# Tuning a minibinder against a SHOCT domain-containing protein

The target was a SHOCT domain-containing protein from Bacillota, or possibly one domain of it: MIFSENIYIMTDPKIQNVLFSIAQENFQSDETVFLAIKGAFKEYIFVTDRSIYIYKTGFMTGRTFGYSLFQLDHANISSVQLHKNFGGTGYIEIVGIGMQNQKDLSYWSSDKDKNPSRMENMVSFGDISLASEVVKRIRELISKNNSGNYETIHTSEDKFEEIKKFKELLDMDIITKEEFEQKKNELLK

The starting design was a 66-residue minibinder: ERFPTEEESREAAKMLRRLREVLGEDKVFIAPYDGGRFSVYFPKLKKLLTFTKEEAEEFYEREKRR

Folding the sequences together gives this model.
């Protein structure tokens, strides 16, 4: 898998290390990650050029000895919803075509089936401001994916810029014409 | 828990393009601008290292000469 150069990700290196590890173990080698965010507990959400993923593990999510990986392809996403709780917490719900919203959920419920942290298609947040920014970014990424304006196209533009860089080296006699043509052909495949 | 600023993201993207040139696209690089450092993830090692801007530039120049 590939991480976008403009990836929306947290700056904490310990969190980044976990996010990169999850993505490397679970995503395709040609899949590009545009968003990687940790929620509360051990809940993680990703957006790629193909899908939204929610990864959960640990006791608080009901997965003490394992994990779950929820995946929903962009075409099957019906909505991305922000749910605000009193007290400044909340959660994000990813709803697919043919799914129904869950209601009457509470982190404080003794009923395990009513806890958003246990739901595979939800990501809990202790800070609603963070959740709100994440939802805004996810919706932008889904919109760009439907229009075909992802970094895969931008990666092609980066190849043209790299060719220009090598052309400058050729013009300065730093590399030979043979070296330039070889690199150009490699980049243009 | 914070996100990079726009300026931090632009600087990281510039360095990422340079490092990808010498490391290949299968290398993943994220550069949080916390304390002026860059993060580089090495998939083969399953390890994330942090670099200062100076360290990342020195690494780029060394690998470019190879």
């Amino acid at each position: 898998m590939i991480f976008s150069e403009n990836i929306y990700i947290m700056t904490d290196p310990k969190i980044q290390n976990v996010l990169f590890s999850i993505a490397q173990e679970n995503f395709q080698s040609d899949e590009t990650v545009f968003l990687a965010i940790k929620g509360a507990f051990k809940e993680y959400i990703f957006v790629t050029d193909r899908s939204i993923y929610i990864y959960k593990t640990g006791f608080m999510t009901g997965r003490t000895f394992g994990y779950s990986l929820f995946q929903l392809d962009h075409a099957n996403i019906s909505s991305v919803q922000l749910h605000k709780n009193f007290g400044g917490t909340g959660y994000i719900e990813i709803v697919g075509i043919g799914m129904q919203n869950q209601k009457d959920l509470s982190y404080w419920s003794s009923d395990k089936d009513k806890n958003p942290s246990r739901m595979e298609n939800m990501v809990s947040f202790g800070d609603i401001s963070l959740a709100s920014e994440v939802v805004k970014r996810i919706r932008e990424l889904i919109s760009k994916n439907n229009s075909g304006n992802y970094e895969t196209i931008h990666t092609s533009e980066d190849k043209f810029e790299e060719i220009k860089k090598f052309k400058e080296l050729l013009d300065m006699d730093i590399i030979t014409k043979e070296e330039f043509e070889q690199k150009k052909n490699e980049l243009l495949k | 828990e914070r996100f990079p600023t726009e300026e931090e993201s632009r600087e990281a993207a510039k360095m990422l393009r340079r490092l990808r040139e010498v490391l290949g696209e299968d290398k993943v690089f994220i550069a949080p601008y916390d304390g002026g450092r860059f993060s580089v993830y090495f998939p083969k090692l399953k390890k994330l290292l942090t670099f200062t801007k100076e360290e990342a530039e020195e690494f780029y120049e060394r690998e470019k000469r190879r």

The site lay mostly near the target's N-terminus. It comprised a loop from I2 to D12 and a helical surface including P13, Q16, N17, F20, Q24 and E25, with I37 and L130 nearby.

All structures and binding outcomes here came from computation, and none was measured. Each round altered the best design so far, the incumbent, and its changes were discarded unless predicted binding improved.

## Round 1: F3V/R20H/E25I/P43R

The F3V/R20H/E25I/P43R variant's affinity was estimated to be close to that of the starting design. The changes shrank a hydrophobic side chain and redistributed charge across the binder's loops and first helix. Neither design could be placed reliably on the target, so there were no contacts to compare.

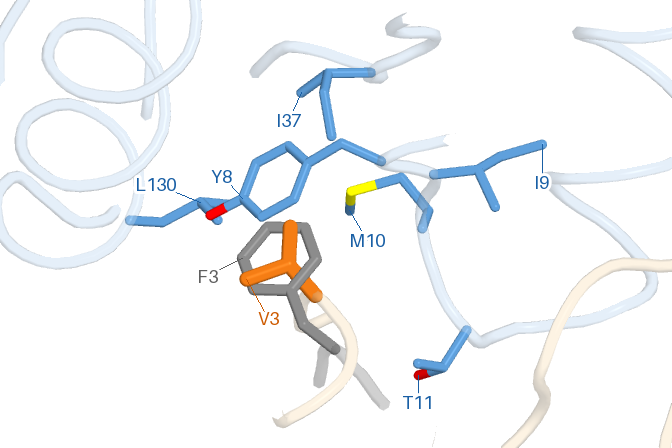
F3V near target Y8, M10 and L130, with the old side chain in gray, the new one in orange and target residues in blue. These views use one predicted model apiece and draw its polar contacts as dashes; a bond that most other predictions lack is treated as absent in the text.

## Round 2: L48V

With L48V applied, predicted binding went down. The change shortened a side chain on the binder's third strand, but with both placements uncertain, no contact explained the drop.

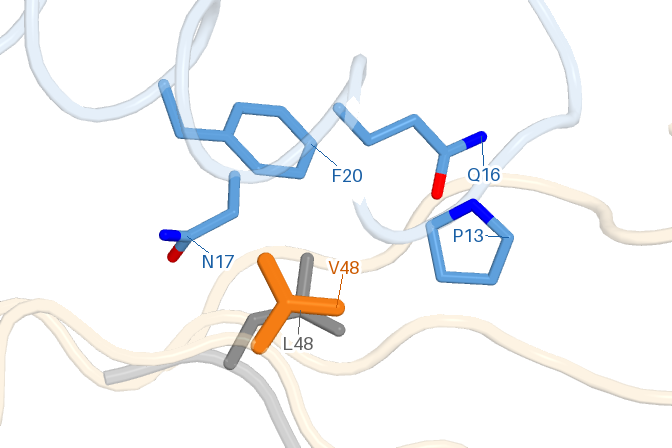
L48V beside target P13, Q16, N17 and F20.

## Round 3: E1I

Introducing E1I had little effect on modelled binding. Trading an acid for a hydrophobic residue at the binder's N-terminus left its position on the target unresolved, and the starting design stayed.

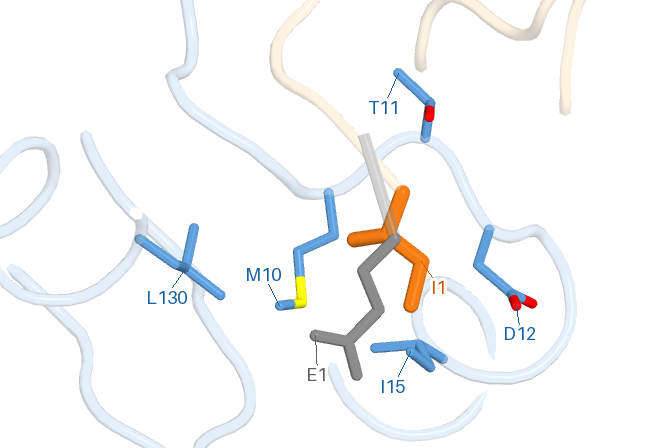
E1I near target M10, D12 and I15.

## Round 4: F3L

After F3L, the binder was predicted to hold the target more tightly than the incumbent did. A credible complex emerged, with L3 in the binder's opening loop nestled against target Y8, L130 and E133. Flexible leucine may have fitted this largely hydrophobic patch better than a rigid ring. This variant became the incumbent.

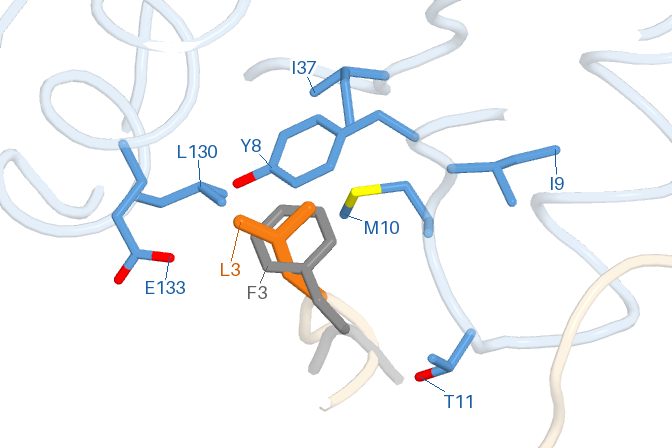
F3L among target Y8, L130 and E133.

## Round 5: L48V

For L48V, now on the F3L background, computed binding strength shrank sharply. Binder L48 had rested against Q16, N17 and F20 on the target helix, whereas the valine variant had no dependable placement. Shorter and branched closer to the backbone, valine probably could not cover that surface.

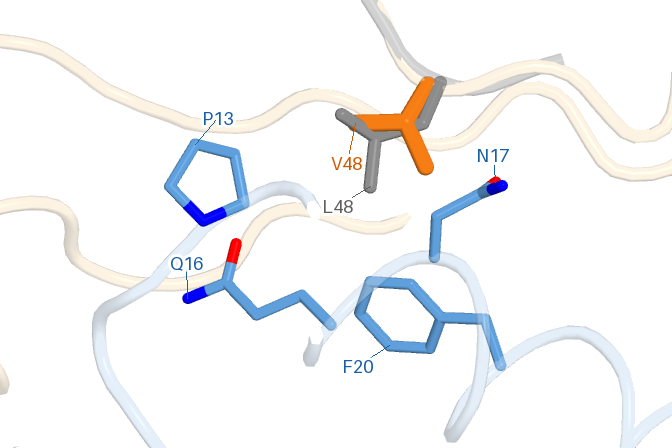
L48V facing target P13, Q16, N17 and F20.

## Round 6: Y33N/S39N

Applied to the incumbent, Y33N/S39N favored binding in the prediction. On the binder's second strand, S39 had hydrogen-bonded to target Q16. N39 kept that bond, added one to the backbone of target T11, and lay against P13 and Q16. Asparagine's longer reach and its donor and acceptor groups suit such bridging.

On the first strand, Y33 had leaned on target P13, while N33 only grazed T11 and P13. Binder L48 gained contact with P13, and binder A31 lost target I9, Q16 and F20. Both changes were kept, though their contributions could not be separated.

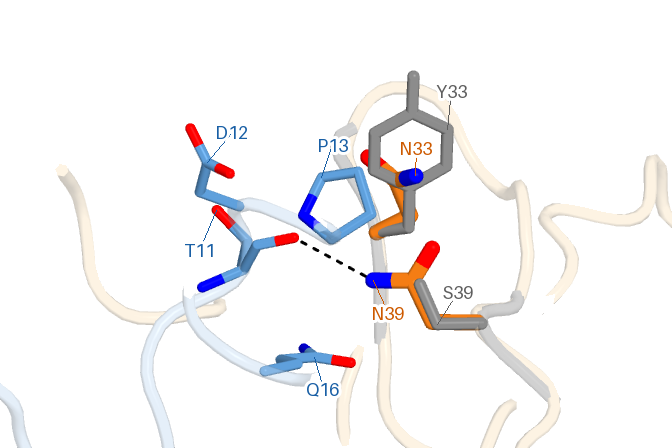
Y33N/S39N near target T11, P13 and Q16, with the old binder overlaid on the new pose.

## Round 7: E1H/L3E

The E1H/L3E variant's affinity was estimated to be far below the incumbent's. Binder E1 had touched target I15, and L3 had sat against target Y8, M10 and L130. The variant yielded no trustworthy complex. Putting a charge into that greasy patch was a likely cause, although E1H may have contributed.

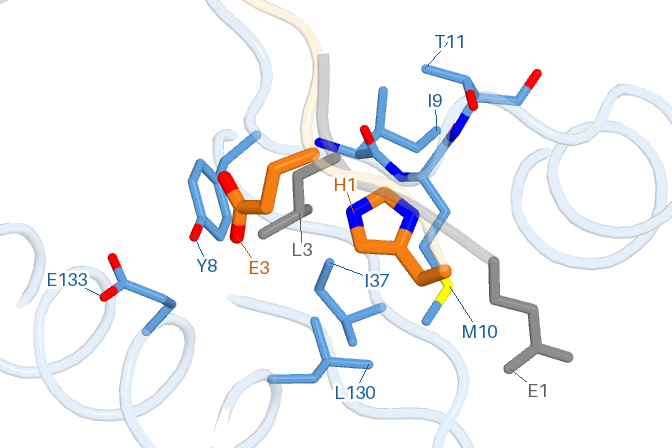
E1H/L3E overlaid on the earlier pose, near target Y8, M10 and L130.

## Round 8: E6L/R10Q/K14G/F29M

With E6L/R10Q/K14G/F29M applied, predicted binding went up substantially. On the binder's first strand, F29 had contacted target M1, I2 and F3. M29 instead met target F3, I7 and F20, so its flexible chain spanned hydrophobic residues from both loop and helix.

The other changes lay in the binder's first helix and made no lasting target contact before or after. F29M thus offered the most visible explanation, but it was never tested alone. All four changes passed into the new incumbent.

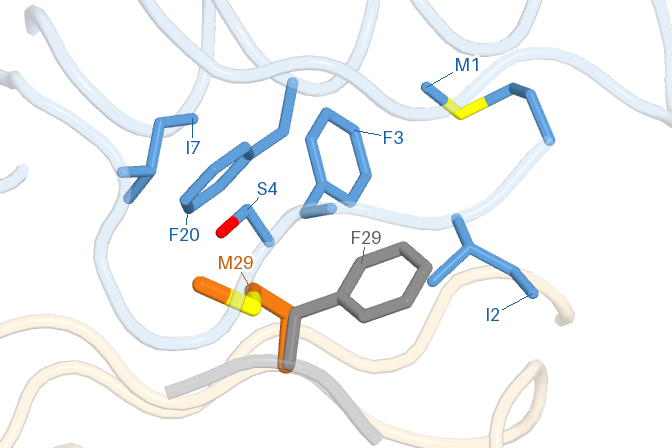
F29M among target M1, I2, F3, I7 and F20.

## Round 9: N33D

Introducing N33D severely impaired modelled binding. Both residues merely brushed target T11 and P13, while binder R2 and A31 even gained contacts with target T11 and Q16, respectively. The contacts did not explain the loss, though the new negative charge may have been unwelcome near target D12.

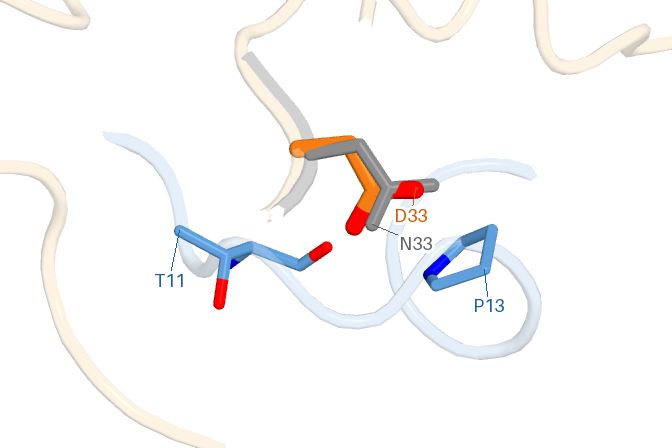
N33D beside target T11 and P13.

## Round 10: P32L/N39S/Y41F/L48P

After P32L/N39S/Y41F/L48P, the binder was expected to hold on far more loosely than the incumbent, and it could no longer be placed with confidence. Binder P32 had hydrogen-bonded through its backbone to target Q16, N39 had bridged target T11 and Q16, and Y41 had lain on target F20 while bonding to Q24. Binder L48 had covered the target helix.

Phenylalanine lacks tyrosine's hydroxyl, serine has less reach than asparagine, and proline often disrupts strands, so several causes were plausible.

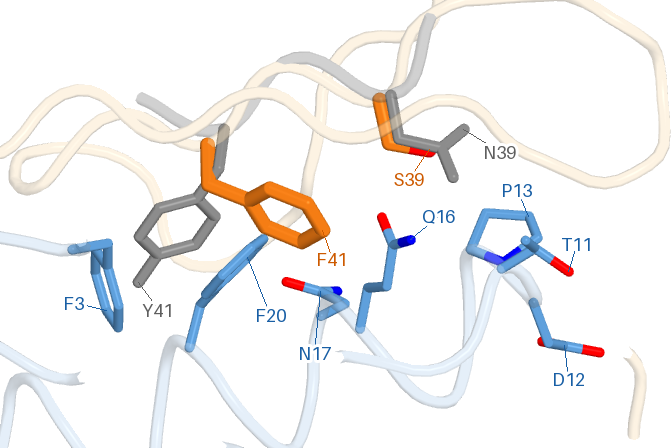
N39S/Y41F overlaid on the earlier pose, near target T11, Q16 and F20.

## Round 11: L48Q

For the L48Q variant, computed binding strength fell steeply. Binder L48 had fitted against target P13, Q16, N17 and F20, while Q48 touched N17 and hydrogen-bonded to the P13 backbone. Binder D34 gained a bond to target T11, but Y41 and P43 lost theirs to target Q24. The new polar contacts apparently could not replace leucine's broad packing.

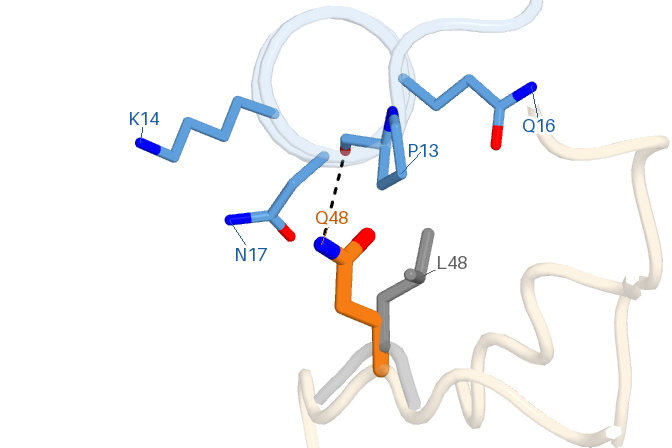
L48Q near target P13, Q16 and N17, with the old binder overlaid on the new pose.

## Round 12: A13Y/K46T/K47T/L48T

Applied to the incumbent, A13Y/K46T/K47T/L48T strongly disfavored predicted binding. On the binder's third strand, K46T removed a salt bridge to target E25, and position 47 still only skimmed target N17. T48 hydrogen-bonded to and rested on N17 but gave up leucine's other partners.

In the first helix, Y13 reached target S4 as well as E5. New contacts formed with target N6 and I9, yet binder L16 and R17 lost E5, and binder L3 lost target L130. No single change could be blamed.

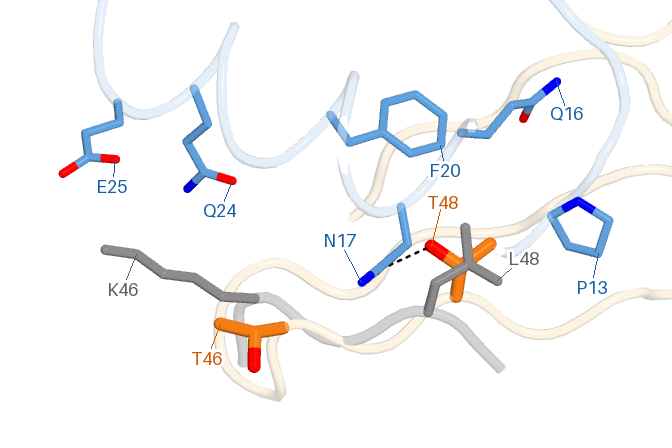
K46T/L48T near target N17, F20 and E25.

## Round 13: A13T

The A13T variant's affinity was estimated to be much lower than the incumbent's. A13, in the binder's first helix, had sat against target E5, and the variant had no reliable binding position. Threonine may have crowded that contact or weakened the helix, which it favors less than alanine does.

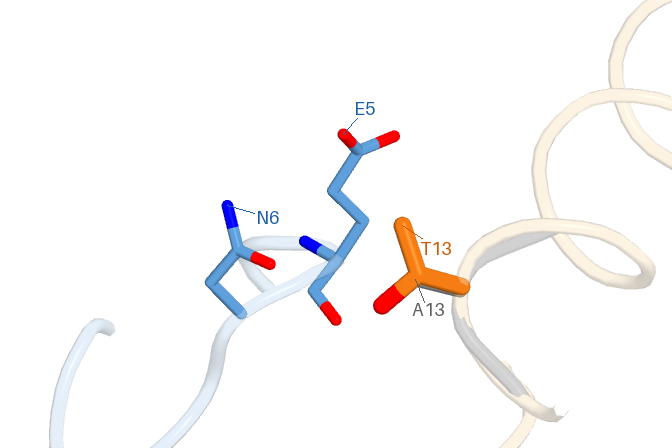
A13T overlaid on the earlier pose, near target E5 and N6.

## Round 14: N33D/P43K

With N33D/P43K applied, predicted binding dropped a long way. In a binder loop, K43 kept proline's backbone hydrogen bond to target Q24, leaned on that residue and bonded to the backbone of target M1. Position 33 remained peripheral, but the binder shifted, and its N39 lost target T11 and P13. N33D had been costly alone, so it may have accounted for much of this result.

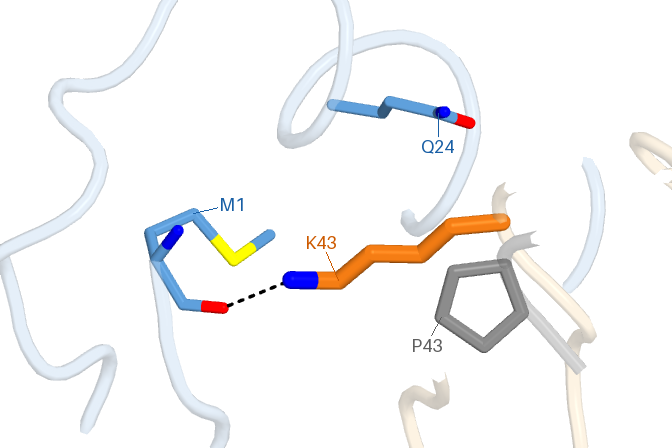
P43K near target M1 and Q24, with the old binder overlaid on the new pose.

## Round 15: R17T

Introducing R17T greatly impaired modelled binding. From the binder's first helix, R17 had lain along target E5 and formed a salt bridge with it. No convincing complex remained with threonine, probably because it offered neither the reach nor the positive charge.

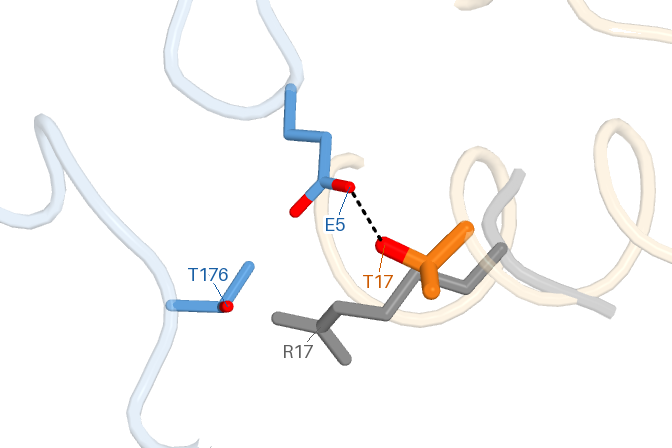
R17T with target E5 and T176.

## Round 16: P32L

After P32L, the binder's predicted grip was far looser than the incumbent's, and its placement became uncertain. Binder P32 had bonded to target Q16 through its backbone, which leucine could in principle also do. Proline's ring may therefore have mattered by shaping the first strand.

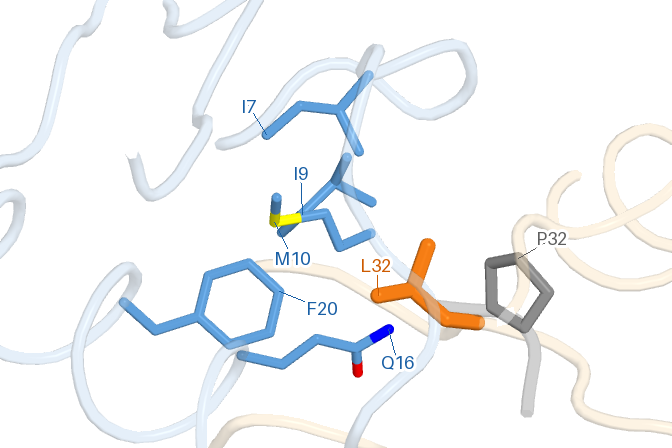
P32L overlaid on the earlier pose, near target I9, Q16 and F20.

## Round 17: E25Y/P32L/N39H/K46Y

For E25Y/P32L/N39H/K46Y, computed binding strength shrank markedly. Binder L32 met target F20 instead of bonding to Q16, and H39 kept only the contact with target P13. Binder Y46 traded its salt bridge for hydrogen bonds to target N17 and E25, plus packing against S21 and Q24. Binder Y25 found no steady partner.

The binder also moved, pulling its R2 and L3 off target T11 and L130. The fresh contacts seemingly did not repay these losses.

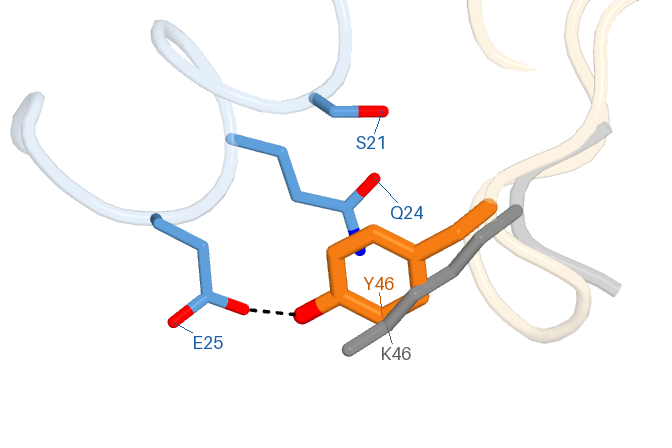
K46Y near target S21, Q24 and E25, with the old binder overlaid on the new pose.

## Round 18: I30M/P43K

Applied to the incumbent, I30M/P43K heavily disfavored binding in the prediction. On the binder's first strand, I30 had made no consistent target contact, and M30 only grazed target F20. K43 retained the backbone bond to target Q24. Binder M29 and Y41 gained packing against target M1 and Q24, but binder L16 lost target E5, and R20 lost its bond to the target F3 backbone. A less engaged first helix may have explained the drop, but neither change was tested alone.

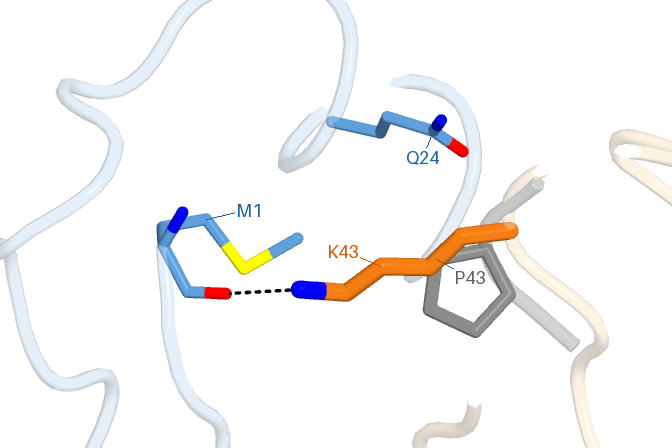
P43K beside target M1 and Q24.

## What this target wants

The best design came from round 8 and carried F3L/E6L/R10Q/K14G/F29M/Y33N/S39N. It had a confidently modelled interface and was predicted to bind far better than the start.

Its sequence was: ERLPTLEESQEAAGMLRRLREVLGEDKVMIAPNDGGRFNVYFPKLKKLLTFTKEEAEEFYEREKRR

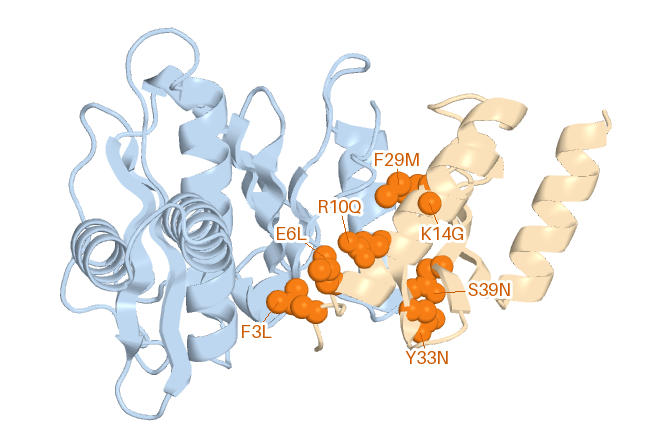
The final complex, with the target in pale blue, the binder in pale orange and side chains that differ from the start as orange spheres.

The predictions favored flexible hydrophobic side chains at three binder positions: L3 against target Y8 and L130, L48 across the target helix from P13 to F20, and M29 among target F3, I7 and F20. Single changes supported both leucines, whereas methionine arrived in a group.

Around these, they favored well-placed polar groups. Binder N39 bridged target T11 and Q16, Y41 bonded to target Q24, and the positive R17 and K46 paired with target E5 and E25. Of these, only R17 was tested alone. Backbone bonds from binder R2, P32 and P43 also secured the interface, and the predictions preferred keeping proline at 32 and a small alanine at 13.

They argued against valine or polar residues at binder position 48, against aspartate at 33, and probably against a charge at 3. Several variants gained contacts yet were predicted to bind much more weakly, so the favored approach was to keep the existing hold on both the target's loop and its helix.